# Tuning a nanobody against a Catenulispora carrier domain

The starting design was a 121-residue nanobody (VHH) set against a largely helical surface of a carrier domain-containing protein from Catenulispora. All structures, and all gains, losses and neutral effects described here, were computed rather than measured.

Target sequence: MPDVNVSVRTPAEDLTEPAALADRVAAVFGKRLDVPDYGPDDDFFGRGGSSFLAALCVADLKKAGLTLAIQDVFLAKTPRAVAERIAAPQKVR

Starting nanobody: QVQLQESGGGLVQAGGSLRLSCAASGTIFSINGMGWYRQAPGKEREFVAAITAFDITVYADSVKGRFTISRDNAKNTVYLQMNSLKPEDTAVYYCAVDQRPSPGSRPKLYWGQGTQVTVSS

The two are predicted to dock like this:
């Protein structure tokens, strides 16, 4: 086998990095929707999401230490936009 | 086929408590999450609470601190402990389950028939 000494590793995600956070959100969305190629710009509801699945995704992100309201999935719709909301939380409550 | 059997609804005075149960039975391969929705007369169904296979919980803001969701893995049963009930909590409460019915299948969302909760002032 060719020695492709590529950094093939299970990275410790830096979830303060917006791209890494978006990839983590996409992985969570893809797992719940059974969409293995879920991209950071895919609309959650356009790929078959529902309000209940959104709640389950919020719970999965909470398990990973990431705080998100269910409304943020409805408003942001994509992993990239969700990641932006997690990284810069709204002040108004 | 999956069957969802809700129970525990009824009439209660404001400030009182109720405990809802929902047992899932039938063709179940893996349960990914369970939860509760409710629908008041003339309103749309609204999210109440959910719990994942890892016991991570999510609540609607309107019930946070008053309601507690839990589950029993061995019985495929989800519970909703409802404390400090208000007339605004009056609704039909629906169980929801997300699960794979067989090893190669996609996850599907299943709903129960609902149980009435009426909170009198």

Residues are numbered sequentially along each chain, not by an antibody scheme. The nanobody's Tyr37, Ala96 and Leu109 gathered around target Phe52, with Tyr37 hydrogen bonding to that residue's backbone and to target Ser51. Framework Phe47 lay against target Ala55 and Ile70. CDR2 covered the target helix from Val58 to Lys63, while CDR3 reached a target loop, where the binder's Arg100 formed a salt bridge with Asp34.

Every mutation was made in the nanobody, and each mutant was built on and compared with the best design so far.

## 1. p.Ala53Pro and p.Pro107Lys

Ala53 in CDR2 had no lasting contact, and Pro107 in CDR3 rested against target Asp34. The mutant was predicted to boost binding, and both mutations were kept. Lys107 formed a salt bridge with target Asp34 and hydrogen bonded to the target backbone at Lys31 and Arg32. Pro53 made no steady contact but may have stiffened its loop, so either mutation could have been responsible.

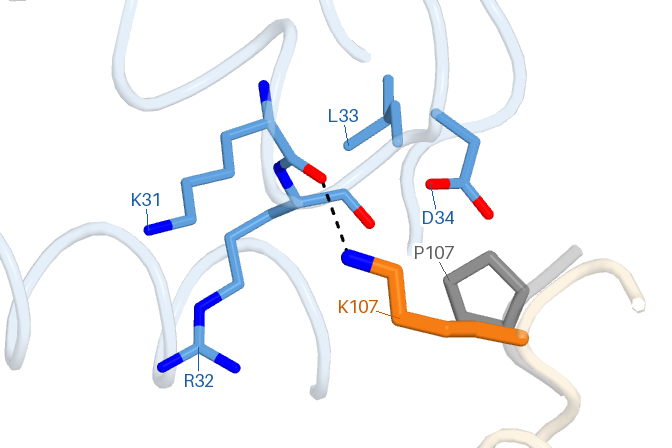
The p.Pro107Lys site beside target Lys31 to Asp34, with the old side chain gray, the new one orange and target residues blue. Each close-up shows one of several predicted models, with close polar atoms joined by dashes; a bond that most other predictions lack is treated as absent in the text.

## 2. p.Ile56Met and p.Val58Ile

In CDR2, Ile56 lay against target Ala59, Lys62 and Lys63, and Val58 against target Ala55, Val58 and Ala59. The predicted effect was strongly negative, and the mutant could not be placed reliably. Both replacements were hydrophobic, which suggests that this helix face demands a particular shape as well.

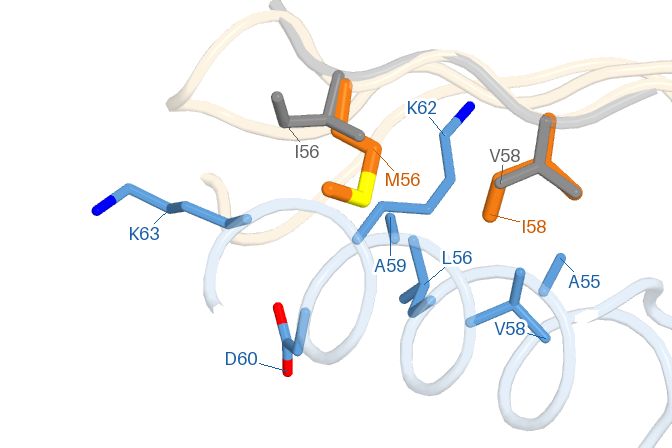
Mutations p.Ile56Met and p.Val58Ile overlaid on the earlier pose, near target Ala55, Val58, Ala59 and Lys62.

## 3. p.Ile28Thr

Ile28 in CDR1 had no persistent contact with the target. The mutant came out behind in the prediction. Thr28 also stayed clear, and although the binder's Lys107 lost its salt bridge to target Asp34, the contacts offered no clear explanation.

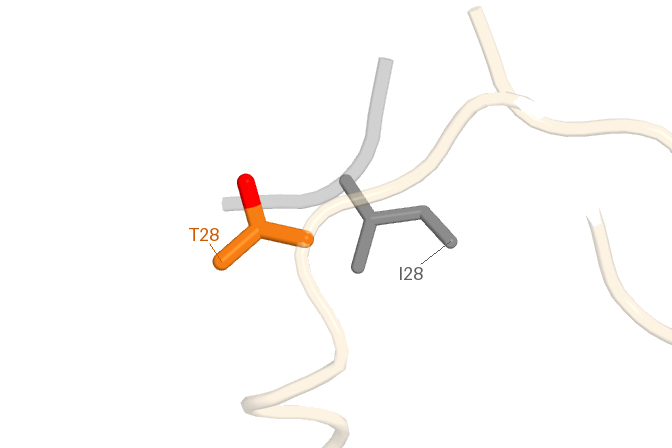
The p.Ile28Thr site, with no target residue near enough to draw.

## 4. p.Gly35Tyr and p.Tyr59Asp

Gly35 in CDR1 just grazed target Phe52, while Tyr59 in CDR2 made no steady contact. Together the mutations were predicted to destabilize the complex severely, and no dependable pose emerged. A tyrosine ring may have crowded target Phe52, though Asp59 could also have done harm.

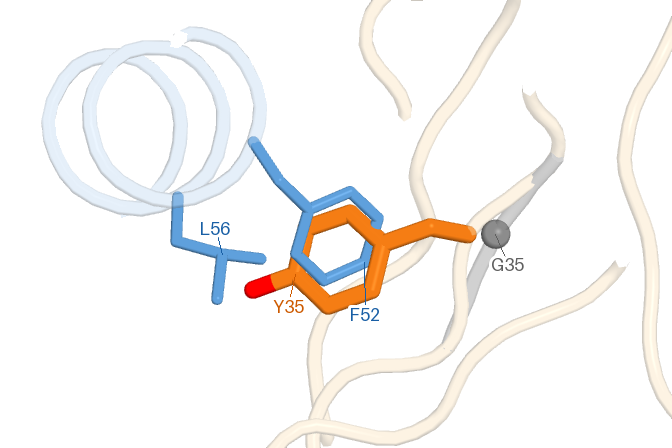
Mutation p.Gly35Tyr overlaid on the earlier pose, beside target Phe52 and Leu56.

## 5. p.Gly35Glu and p.Phe54Leu

Gly35 sat at the edge of target Phe52, and Phe54 in CDR2 leaned on target Lys63. Binding was predicted to weaken greatly, with the nanobody's position left uncertain. Glutamate plausibly brought both bulk and charge into a tight hydrophobic spot, but its effect was not separated from that of Leu54.

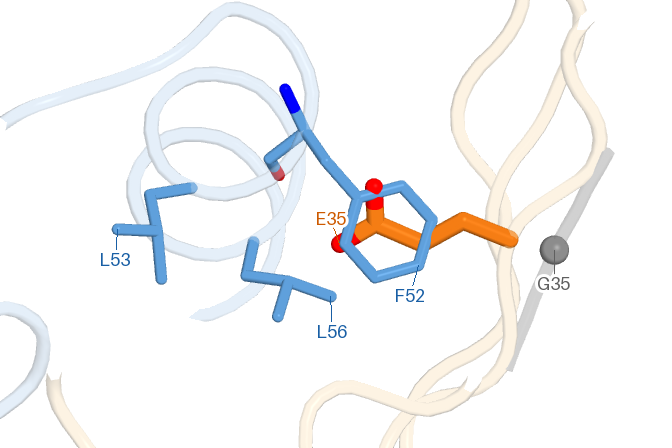
Mutation p.Gly35Glu overlaid on the earlier pose, near target Phe52, Leu53 and Leu56.

## 6. p.Ala50Asn and p.Val58Thr

Ala50 in CDR2 touched target Phe52, and Val58 sat against target Ala55, Val58 and Ala59. This mutant came out far behind in the prediction and had no trustworthy pose. Both mutations put polar groups against nonpolar surface, where they would probably shed water without finding hydrogen bond partners.

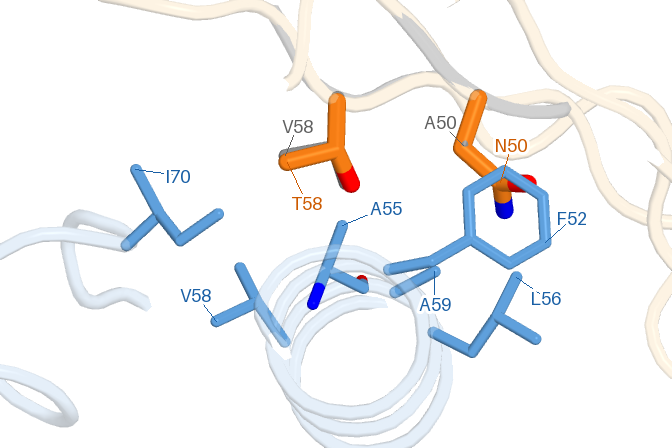
Mutations p.Ala50Asn and p.Val58Thr overlaid on the earlier pose, near target Phe52, Ala55, Val58 and Ala59.

## 7. p.Phe54Gly and p.Asp98Asn

Phe54 rested on target Lys63, and Asp98 in CDR3 lay against target Phe52 and Leu56. The pair was predicted to strengthen binding and was carried forward. Gly54 gave up its contact, while Asn98 kept the same hydrophobic neighbors. A neutral amide should be cheaper to bury there than a carboxylate, although glycine may instead have eased the CDR2 turn.

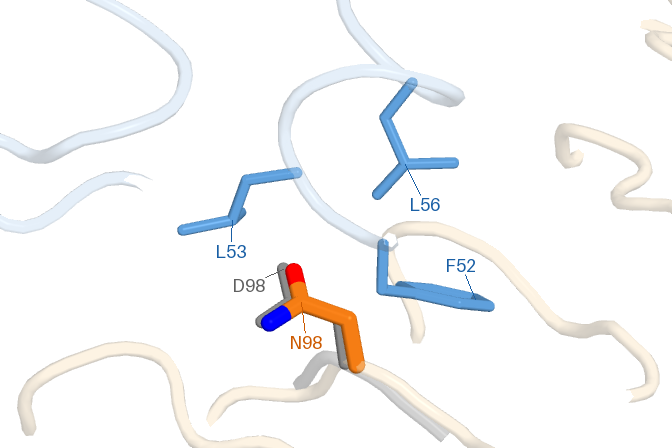
The p.Asp98Asn site beside target Phe52, Leu53 and Leu56.

## 8. p.Asn32Ser and p.Thr57Ser

Asn32 in CDR1 and Thr57 in CDR2 made backbone hydrogen bonds to target Arg32 and Lys62, respectively. The predicted effect was neutral, and the best design so far stood. The serines preserved these bonds, probably because main-chain interactions depend little on the side chain.

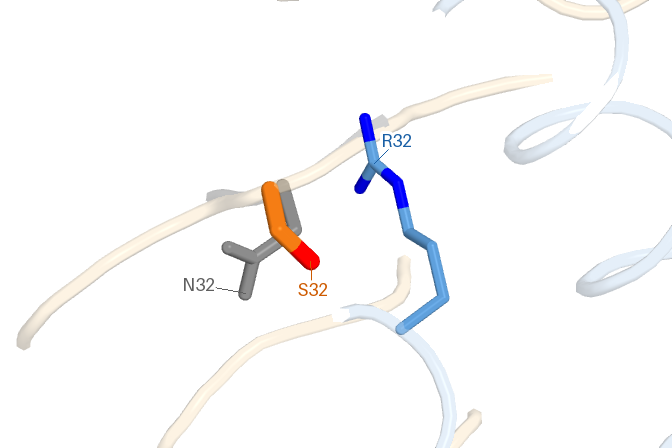
The p.Asn32Ser site beside target Arg32.

## 9. p.Asn98Ser and p.Leu109Met

Asn98 contacted target Phe52 and Leu56, and Leu109 in CDR3 also met target Phe52. The mutant was predicted to diminish binding. Both new residues still touched that ring, but Ser98 no longer reached target Leu56. The shorter side chain may have filled the space less well, though neither mutation was tested alone.

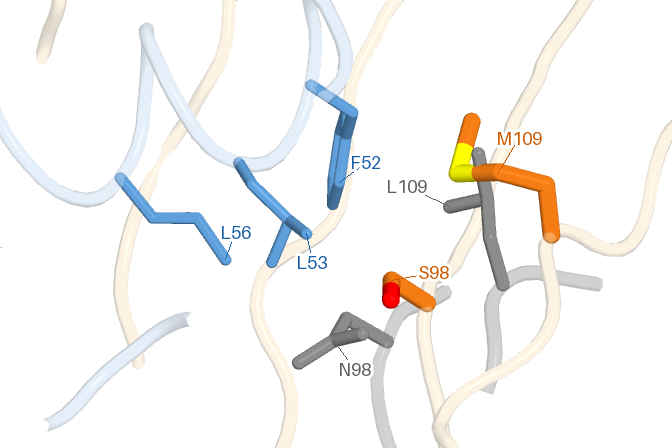
Mutations p.Asn98Ser and p.Leu109Met near target Phe52, Leu53 and Leu56.

## 10. p.Gly33Met and p.Ile56Glu

Gly33 in CDR1 brushed target Phe52 and Leu56, while Ile56 lay against target Ala59 and Lys62. Predicted binding weakened sharply, and the complex could not be modelled with confidence. Methionine may have been too large, and glutamate, despite the nearby target lysines, would be a poor cover for target Ala59.

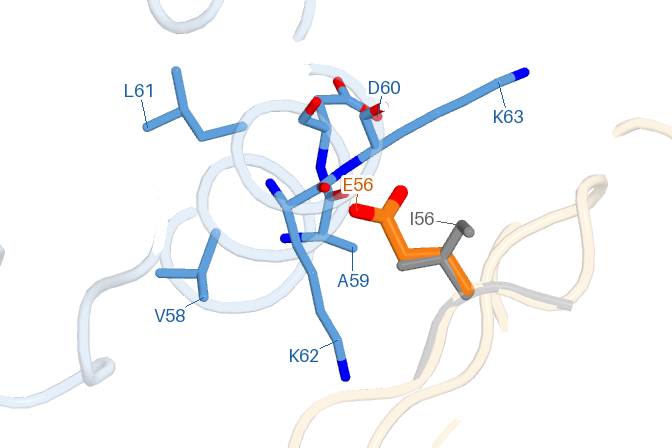
Mutation p.Ile56Glu overlaid on the earlier pose, along target Val58 to Lys63.

## 11. p.Gly33Asp and p.Ile56Leu

The same positions were changed again: Gly33 near target Phe52 and Leu56, and Ile56 against target Ala59 and Lys62. The mutant was predicted to destabilize the complex greatly. Asp33 gained a salt bridge to target Arg32 and pressed against target Phe52 and Leu56, but Leu56 of the binder retained only target Ala59. The backbone hydrogen bonds from binder Asn32 and Thr57 vanished, as did the contact between the two chains' Val58 residues. The new salt bridge apparently could not make up for a disturbed fit.

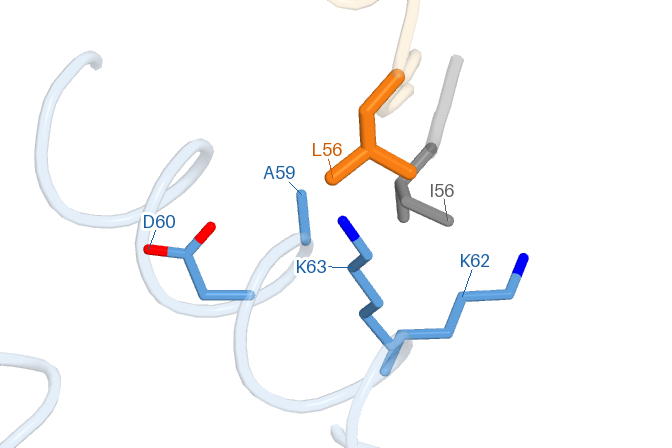
The p.Ile56Leu site beside target Ala59, Asp60, Lys62 and Lys63.

## 12. p.Gly35Lys and p.Ile56Thr

Gly35 lightly touched target Phe52, and Ile56 covered target Ala59 and Lys62. The predicted effect was heavily negative, with no reliable placement. Aromatic, acidic and basic residues had now all fared badly at position 35, hinting at a lack of room. Each came with a second mutation, however, and here threonine also removed hydrophobic surface.

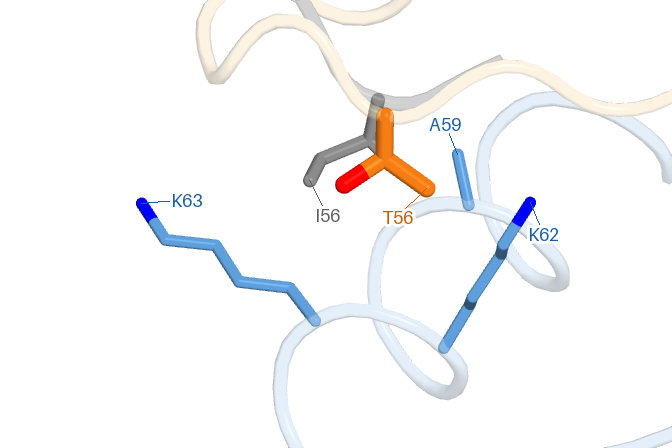
Mutation p.Ile56Thr overlaid on the earlier pose, near target Ala59, Lys62 and Lys63.

## 13. p.Leu109Lys

Leu109 was part of the cluster around target Phe52. This single mutation was predicted to diminish binding greatly. Lys109 still touched the ring, but the pose shifted and binder Val58 lost contact with target Ala55. A charged side chain seemed poorly suited to this hydrophobic cluster.

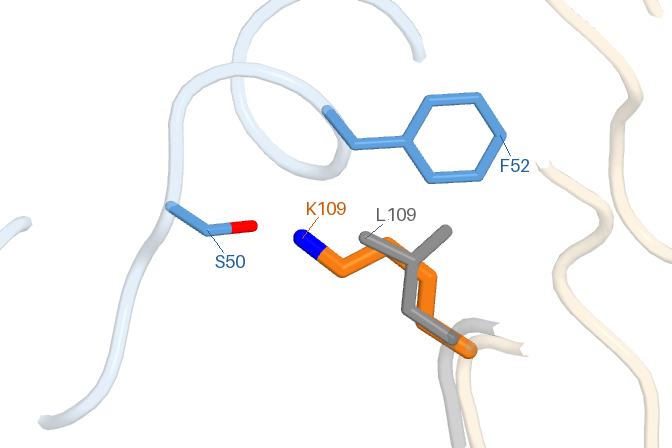
The p.Leu109Lys site beside target Ser50 and Phe52.

## 14. p.Lys107Pro

Lys107 held a salt bridge to target Asp34 and hydrogen bonds to the backbone of target Lys31 and Arg32. Restoring the original proline came out ahead in the prediction and gave the new best design so far. Pro107 only skimmed target Asp34, and binder Asn32 lost its hydrogen bond to target Arg32, so the contacts did not explain the gain. Proline may have steadied CDR3. The result also hinted that the first mutant owed its advantage to Pro53, although the background had since changed.

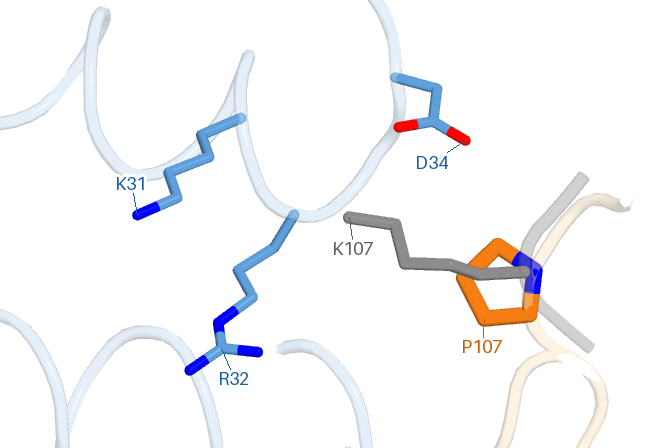
The p.Lys107Pro site beside target Lys31, Arg32 and Asp34.

## 15. p.Thr52Ile

Thr52 in CDR2 made only glancing contact with target Leu56 and Ala59. The mutation was predicted to weaken binding. Ile52 lay against target Ala59, Asp60 and Lys63, and hydrogen bonds appeared from binder Asn32, Tyr37 and Pro53. However, binder Ala50 lost target Phe52, binder Val58 lost target Ala55, and the salt bridge from binder Arg100 broke. The larger residue may have traded central contacts for less useful ones.

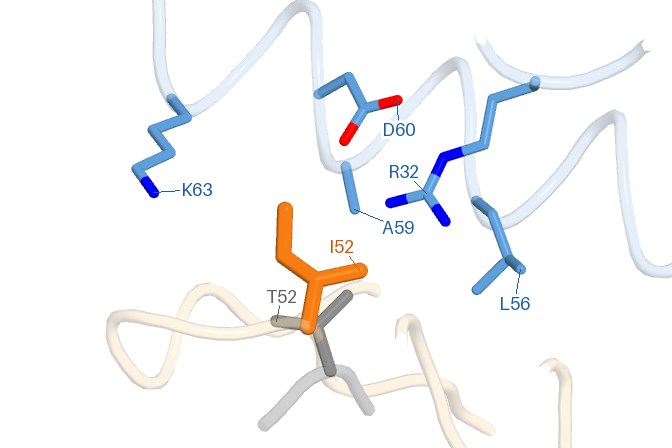
The p.Thr52Ile site near target Leu56, Ala59, Asp60 and Lys63.

## 16. p.Arg106Ser and p.Leu109Met

Arg106 in CDR3 by now only grazed target Leu33 and Asp34, while Leu109 rested on target Phe52. Predicted binding was essentially unchanged, and the mutations were not adopted. Ser106 made no lasting contact, Met109 kept target Phe52, and binder Asn98 lost target Leu56. Methionine's apparent tolerance pointed toward Ser98 as the problem in mutant 9, though losing the target Leu56 contact could hardly be the whole reason.

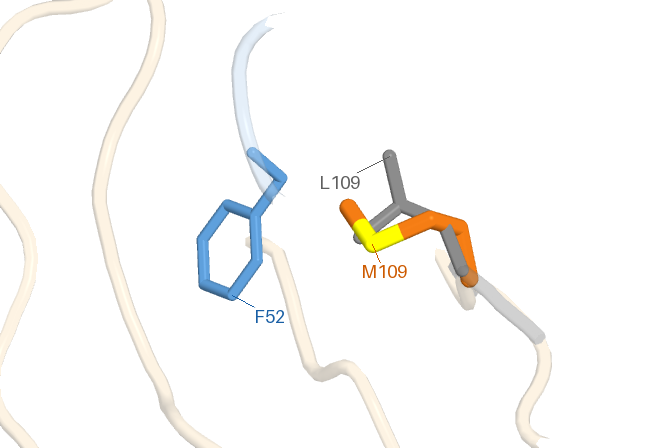
The p.Leu109Met site beside target Phe52.

## The final design and what the target favors

Mutant 14 was the best overall. It differed from the start by p.Ala53Pro, p.Phe54Gly and p.Asp98Asn, came out far ahead of it in the prediction, and had a confidently modelled interface.

Final nanobody: QVQLQESGGGLVQAGGSLRLSCAASGTIFSINGMGWYRQAPGKEREFVAAITPGDITVYADSVKGRFTISRDNAKNTVYLQMNSLKPEDTAVYYCAVNQRPSPGSRPKLYWGQGTQVTVSS

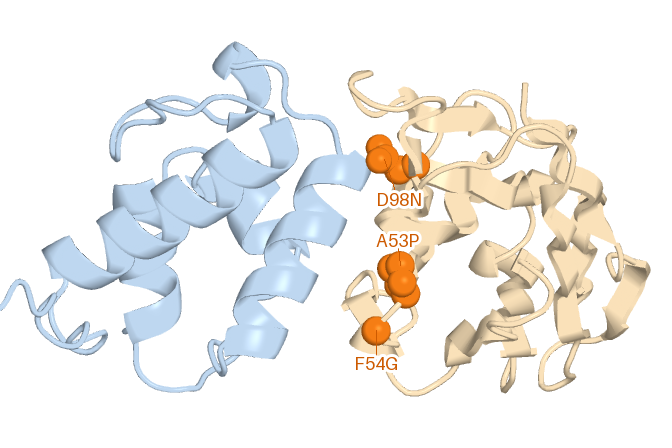
The whole final complex, with the target pale blue, the binder pale orange and side chains that differ from the start as orange spheres.

The predictions favor a close, uncharged pocket around target Phe52. The binder supplies it with a small Ala50, a neutral Asn98, a hydrophobic leucine or perhaps methionine at 109, and Tyr37, which also hydrogen bonds to target Ser51 and the Phe52 backbone. Along the target helix, they favor keeping the branched hydrophobic Ile56 and Val58 over Ala55, Val58, Ala59 and the nearby lysines, with binder Phe47 covering target Ala55 and Ile70. Binder position 57 bonds to target Lys62 through its backbone and appears to accept serine or threonine. At the rim, binder Arg100 pairs with target Asp34, while proline is preferred to lysine at 107.

The predictions argue against lysine at binder position 109, isoleucine at 52 and threonine at 28. They also discourage enlarging Gly33 or Gly35 and replacing Ala50, Ile56 or Val58, although that evidence comes entirely from paired mutations. Extra contacts alone were a poor guide, and the modelled fit around target Phe52 and the adjoining helix appeared to matter more.